# Replacements in a minibinder against a Pseudomonas GntR protein

The target was a GntR C-terminal domain-containing protein from an unclassified Pseudomonas.

Target sequence: MAAPDLEQTRQILHARRLTEITLVRLACQQPRRQLQPLRELIAQEREAIARDQRGPAIRLSGEFHLQLAEIAGNGPLAQFLGSLVPLTSLAIAQFEGQARNYCSWQEHSKIIDALQEADAEKAETLMNQHLAHLEQRLLGGL

Starting binder sequence: QDEEAKDLLAAMLFFLEQNPTDEAEEIVEEVFEFLAEEYGISPEYIEEFEEALRRFRRRRRRRRRR

All structures and binding changes came from computational prediction of interfaces, not from measurement.

## Trial 1: V31M + E38W

Binder V31 lay against target P76, L77 and F80, and binder E38 formed a salt bridge with target R25. Introducing V31M + E38W greatly decreased predicted affinity relative to the starting design, which remained the parent sequence. No reliable bound structure emerged, so the cause was unclear.

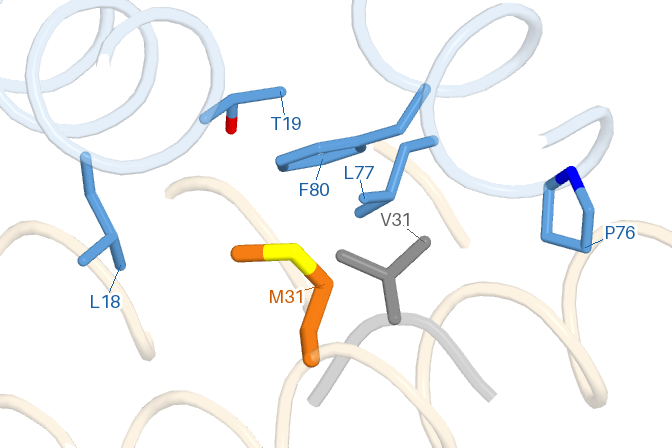
V31M with target L18, T19, P76, L77 and F80; close-ups show old side chains gray, new ones orange and target residues blue. These views use one predicted model apiece and draw its polar contacts as dashes; the text counts only contacts that most of the models share.

## Trial 2: V31M + Y39L

V31M was paired with a replacement of binder Y39, which hydrogen-bonded to target T22. Applied to the parent sequence, the pair strongly disfavored predicted binding. Binder M31 no longer touched target P76, and binder L39 met target L18 without the hydrogen bond. Either side chain may have fitted poorly.

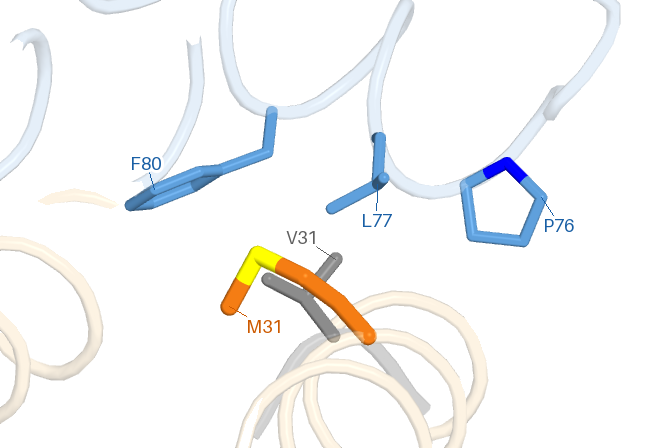
V31M with target P76, L77 and F80.

## Trial 3: I27T + E38L

Binder I27 touched target Q79 and F80, while binder E38 paired with target R25. I27T + E38L probably weakened predicted binding. Binder T27 added contact with target P76 and a hydrogen bond to Q79, but binder L38 only grazed target T22. Losing the salt bridge may have outweighed those gains.

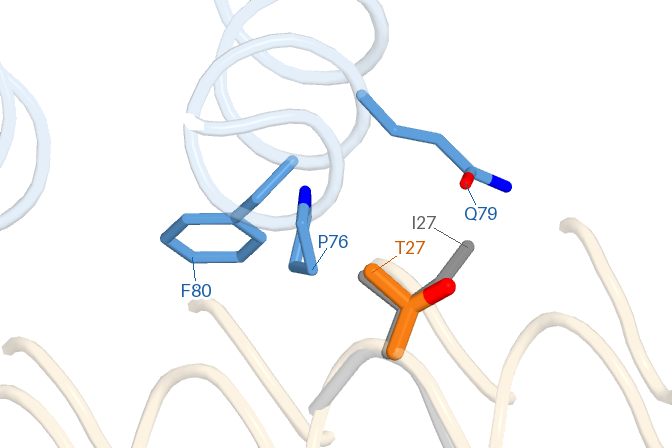
I27T with target P76, Q79 and F80.

## Trial 4: D7S

Binder D7 formed a salt bridge with target R10, touched Q11 and hydrogen-bonded to H14. With D7S, predicted affinity decreased relative to the parent sequence. Serine kept the target Q11 and H14 interactions but lost R10, suggesting that the negative charge mattered.

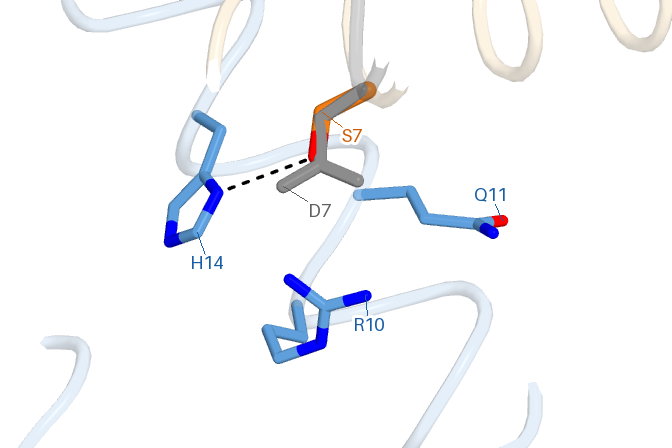
D7S with target R10, Q11 and H14.

## Trial 5: M12L

Binder M12 rested on target F80. Introducing M12L increased predicted affinity, and the variant became the parent sequence. Leucine kept that contact, and its less flexible hydrophobic side chain may have suited the aromatic ring better. Elsewhere, binder E4 gained target H14 and binder Y39 hydrogen-bonded to the target L18 backbone, while binder I27 lost target F80.

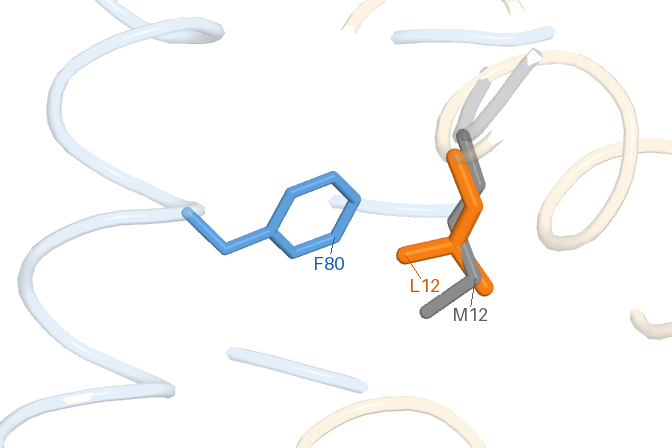
M12L with target F80.

## Trial 6: D7S

In the new parent sequence, binder D7 still engaged target R10, Q11 and H14. D7S disfavored predicted binding here too. The salt bridge again disappeared, and binder E4, L8 and A10 lost contacts, although binder A11 reached target F80. The aspartate may have helped seat the first helix.

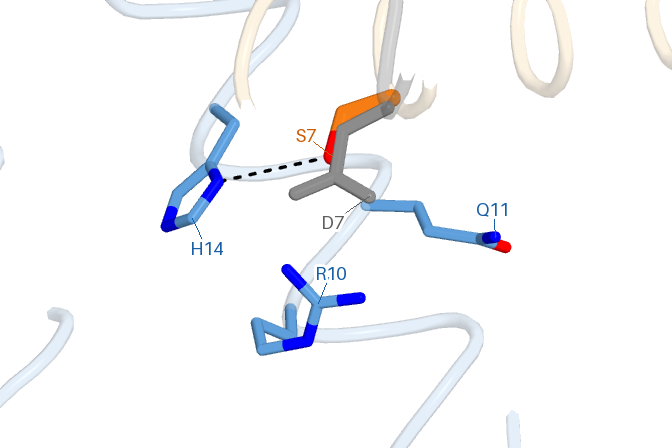
D7S with target R10, Q11 and H14.

## Trial 7: D7T + E30L

Binder D7 paired with target R10, and binder E30 lay against target P76. D7T + E30L was predicted to make the design bind much worse. Its placement on the target was uncertain. Threonine could not supply aspartate's charge, but the effects of the replacements were not separable.

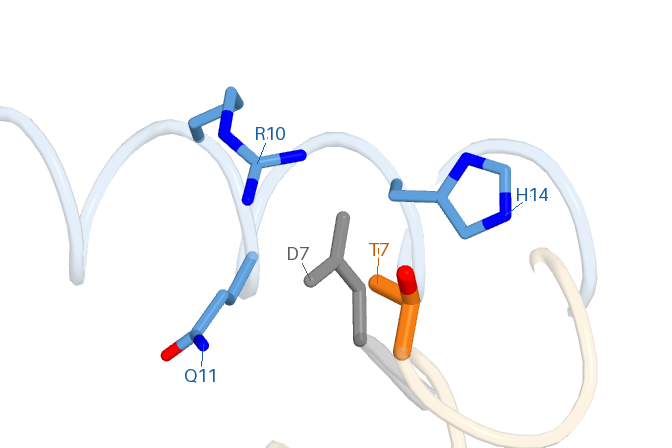
D7T with target R10, Q11 and H14.

## Trial 8: D7Y + Y39R

Binder D7 bonded to target R10 and H14, and binder Y39 to target T22 and the L18 backbone. With D7Y + Y39R, predicted affinity fell far below that of the parent sequence. Binder Y7 touched the same residues without either bond. Binder R39 kept the target T22 bond but lost the backbone one, and binder E4 lost a salt bridge with target R17. Weaker charge pairing plausibly contributed.

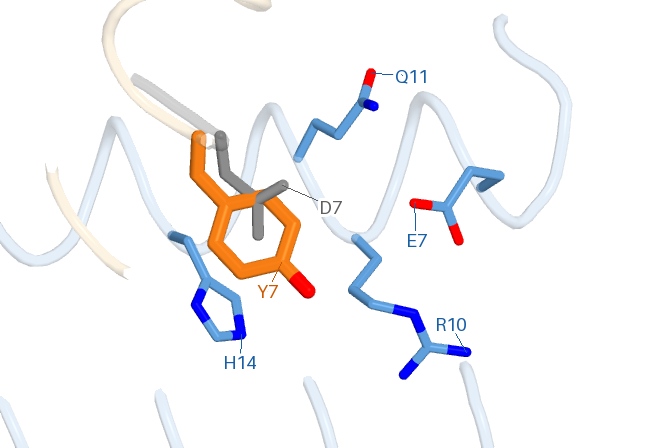
D7Y with target E7, R10, Q11 and H14.

## Trial 9: F15Q

Binder F15 contacted target F80 and S83. Introducing F15Q sharply decreased predicted affinity. No dependable complex was modelled, but polar glutamine was presumably a poor substitute for an aromatic ring against target F80.

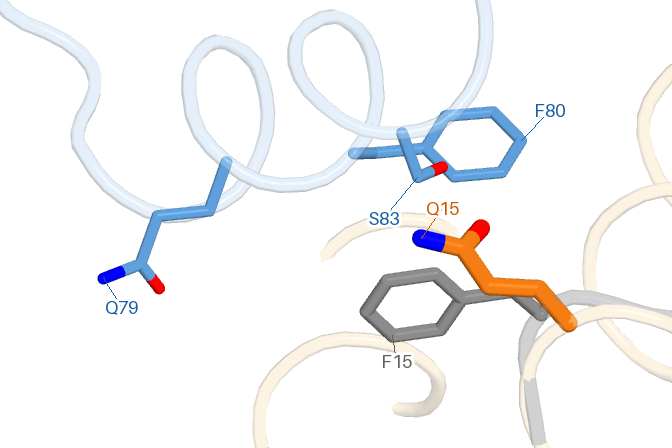
F15Q, laid onto the earlier design's pose, with target Q79, F80 and S83.

## Trial 10: D7S + E30A

Binder D7 paired with target R10, and binder E30 touched target P76. Together, D7S + E30A strongly disfavored predicted binding. Binder A30 still reached target P76, but the salt bridges to target R10 and R17 were lost. The drop exceeded that for D7S alone, suggesting an added cost from E30A.

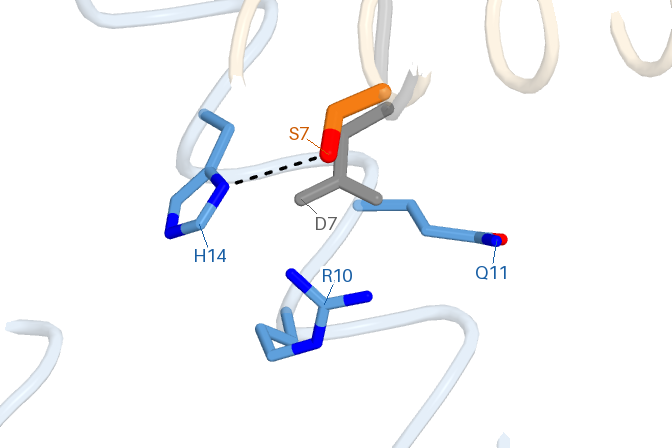
D7S with target R10, Q11 and H14.

## Trial 11: Y39K

Binder Y39 lay on target L18 and hydrogen-bonded to its backbone and to T22. Y39K made predicted binding much worse. The complex could not be modelled with confidence. A flexible, charged lysine probably covered this largely hydrophobic patch less well than a ring.

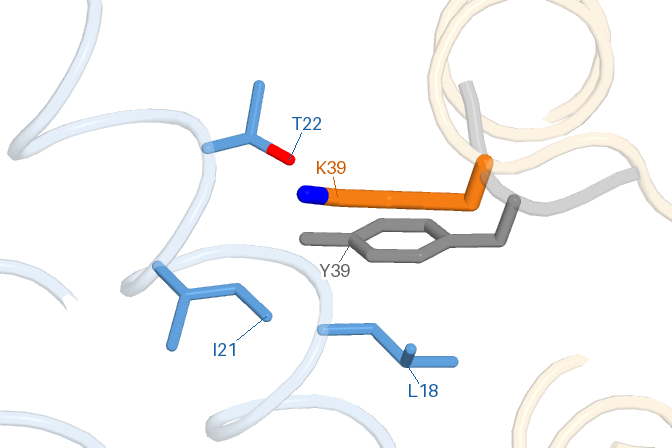
Y39K with target L18, I21 and T22.

## Trial 12: L35M + Y39D

Binder L35 touched target T19, T22 and L77, beside binder Y39 on target L18 and T22. With L35M + Y39D, predicted affinity decreased greatly. Binder M35 kept its contacts and added target L18, whereas binder D39 hardly reached L18 and made no hydrogen bonds. The short, charged aspartate was the likelier cause.

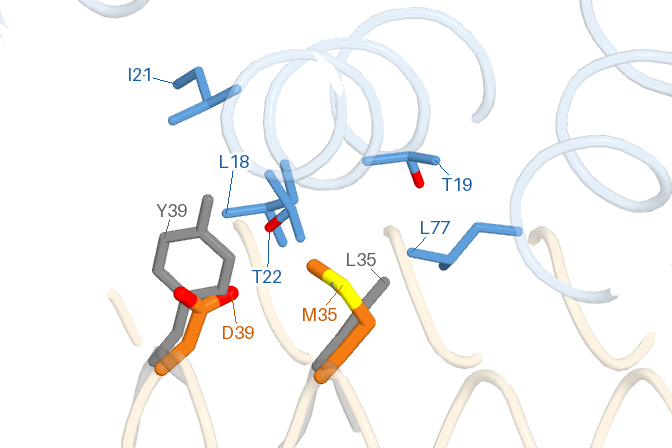
L35M and Y39D with target L18, T19, I21, T22 and L77.

## Trial 13: Y39F + E50R

Binder Y39 engaged target L18 and T22, while binder E50, in the third helix, had no stable target contact. Introducing Y39F + E50R increased predicted affinity, and both were carried forward. Binder F39 gave up the hydrogen bonds and lay against target L18 and I21, while binder R50 also made no lasting contact. Hydrophobic packing by the ring may have mattered more than the hydroxyl, although E50R could have contributed indirectly.

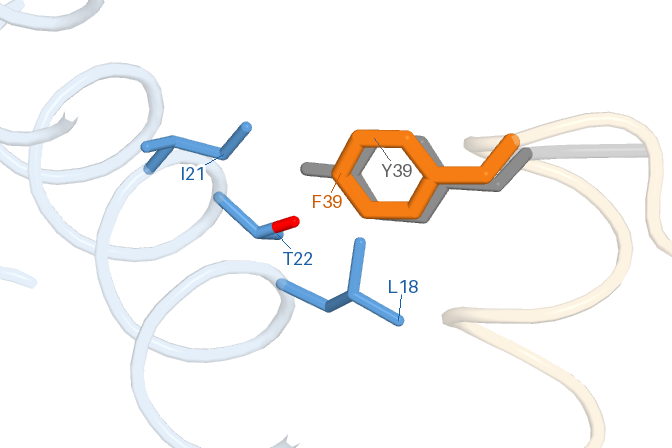
Y39F with target L18, I21 and T22.

## Trial 14: D7S + E38A

Binder D7 and E38 formed salt bridges with target R10 and R25, respectively. Applied to the parent sequence, D7S + E38A strongly disfavored predicted binding. Both bridges vanished, and binder A38 no longer held any target contact. The larger drop than with D7S alone suggested that both charges helped.

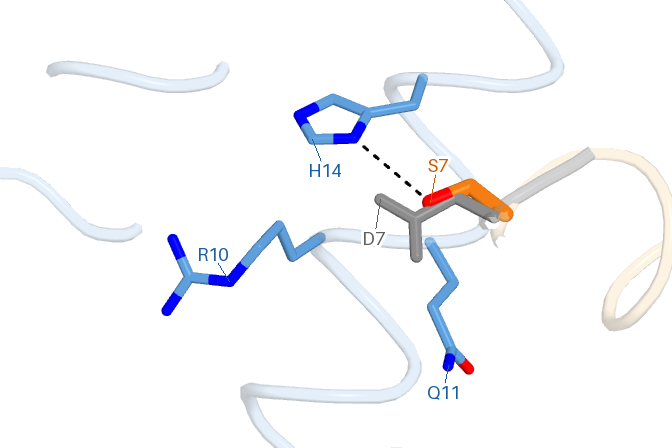
D7S with target R10, Q11 and H14.

## Trial 15: E4K + E38Q

Binder E4 touched target H14 and paired with R17, and binder E38 paired with target R25. E4K + E38Q was predicted to make the design bind far worse. Binder K4 placed a positive charge near target R17, and binder Q38 only brushed target T22. Repulsion likely compounded the loss of the salt bridges.

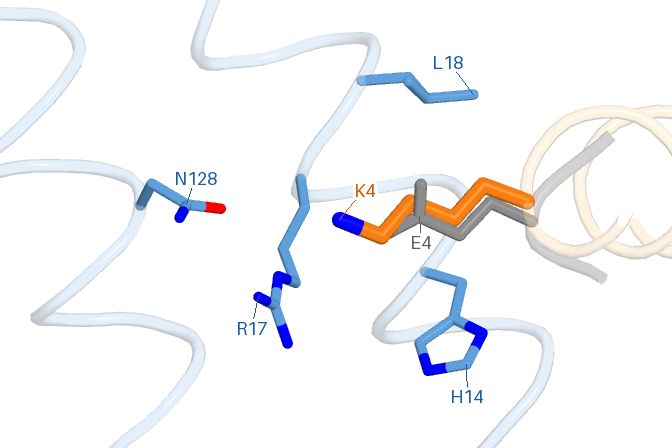
E4K with target H14, R17, L18 and N128.

## Trial 16: D7Q + F34H

Binder D7 engaged target R10, Q11 and H14, and binder F34 touched target T22, L26 and L77. With D7Q + F34H, predicted affinity fell steeply. No trustworthy binding mode emerged. Removing the charge or placing polar histidine beside the target leucines could each have contributed.

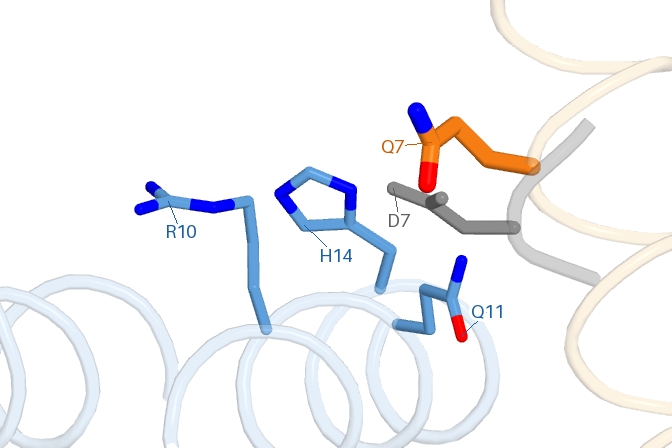
D7Q with target R10, Q11 and H14.

## Trial 17: E4I + L35H

Binder E4 contacted target H14 and R17, and binder L35 lay among target L18, T19, T22 and L77. Introducing E4I + L35H greatly decreased predicted affinity. Binder I4 touched only target L18. Binder H35 hydrogen-bonded to target T19 but lost T22 and L77. The new bonds apparently could not offset the lost packing and salt bridge.

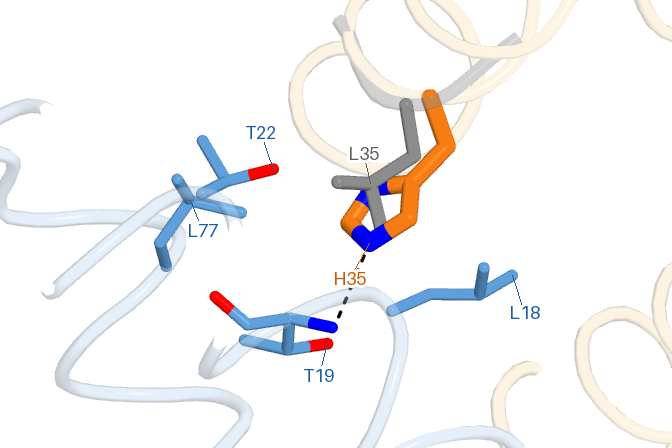
L35H with target L18, T19, T22 and L77.

## Trial 18: I27L + E38Q

Binder I27 rested on target P76 and Q79, and binder E38 paired with target R25. Applied to the parent sequence, I27L + E38Q disfavored predicted binding. Binder L27 kept the same contacts, while binder Q38 only skimmed target T22 and R25, pointing to the missing salt bridge as the likelier cause.

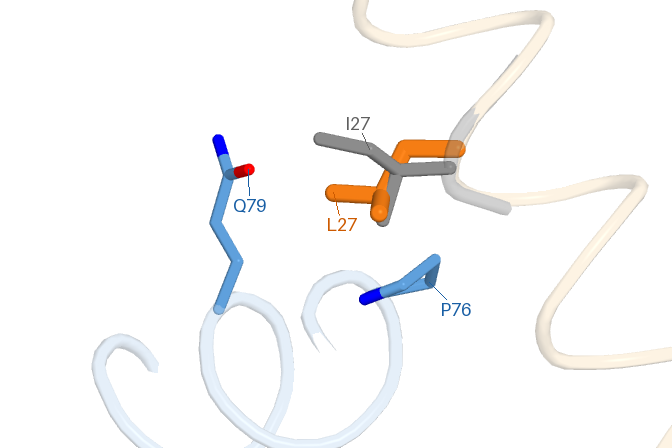
I27L with target P76 and Q79.

## Trial 19: A5V + F34I

Binder A5 had no persistent target contact, and binder F34 touched target T22, L26 and L77. A5V + F34I improved predicted binding, and both were retained. Binder V5 also lacked a stable contact, and binder I34 touched only target L77. The contacts did not explain the gain, and neither replacement was tested alone.

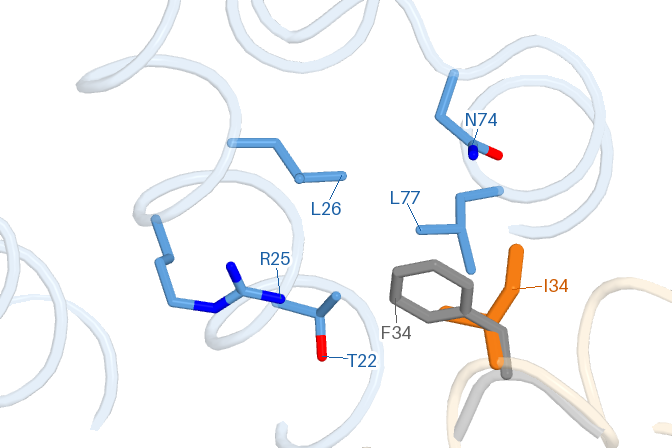
F34I with target T22, R25, L26, N74 and L77.

## Final design and target preferences

The best design carried A5V + M12L + F34I + Y39F + E50R. It had a confidently modelled interface and was predicted to bind far better than the starting design.

Final binder sequence: QDEEVKDLLAALLFFLEQNPTDEAEEIVEEVFEILAEEFGISPEYIEEFREALRRFRRRRRRRRRR

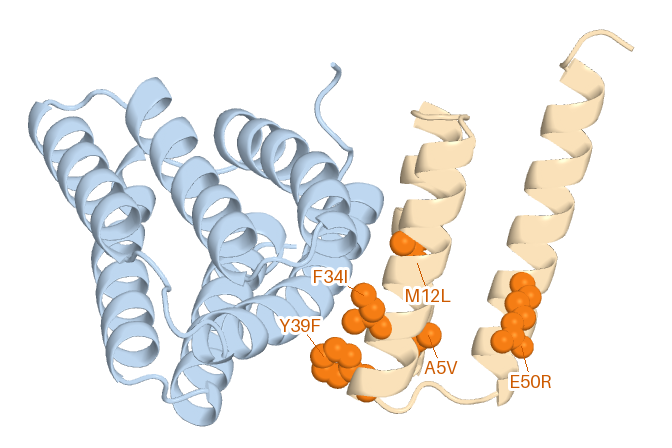
The final complex, with the target pale blue, the binder pale orange and side chains differing from the start as orange spheres.

The predictions favored a hydrophobic center flanked by acidic binder residues. Around target L18, L77 and F80, the best design used binder L8, L12, F15, V31, I34 and L35. Single replacements supported leucine over methionine at binder position 12 and phenylalanine over glutamine at 15. Binder position 39, against target L18 and I21, favored an aromatic ring, with no apparent need for a hydroxyl.

At the edges, the predictions favored binder D7 opposite target R10, E4 opposite R17 and E38 opposite R25. The evidence was firmest for D7, since the other acids were changed only in combinations. The changes to avoid, by these predictions, were neutralizing or reversing those charges, placing polar side chains at binder position 15 and charged ones at 39, and, less certainly, introducing methionine at 31 or histidine at 34 or 35.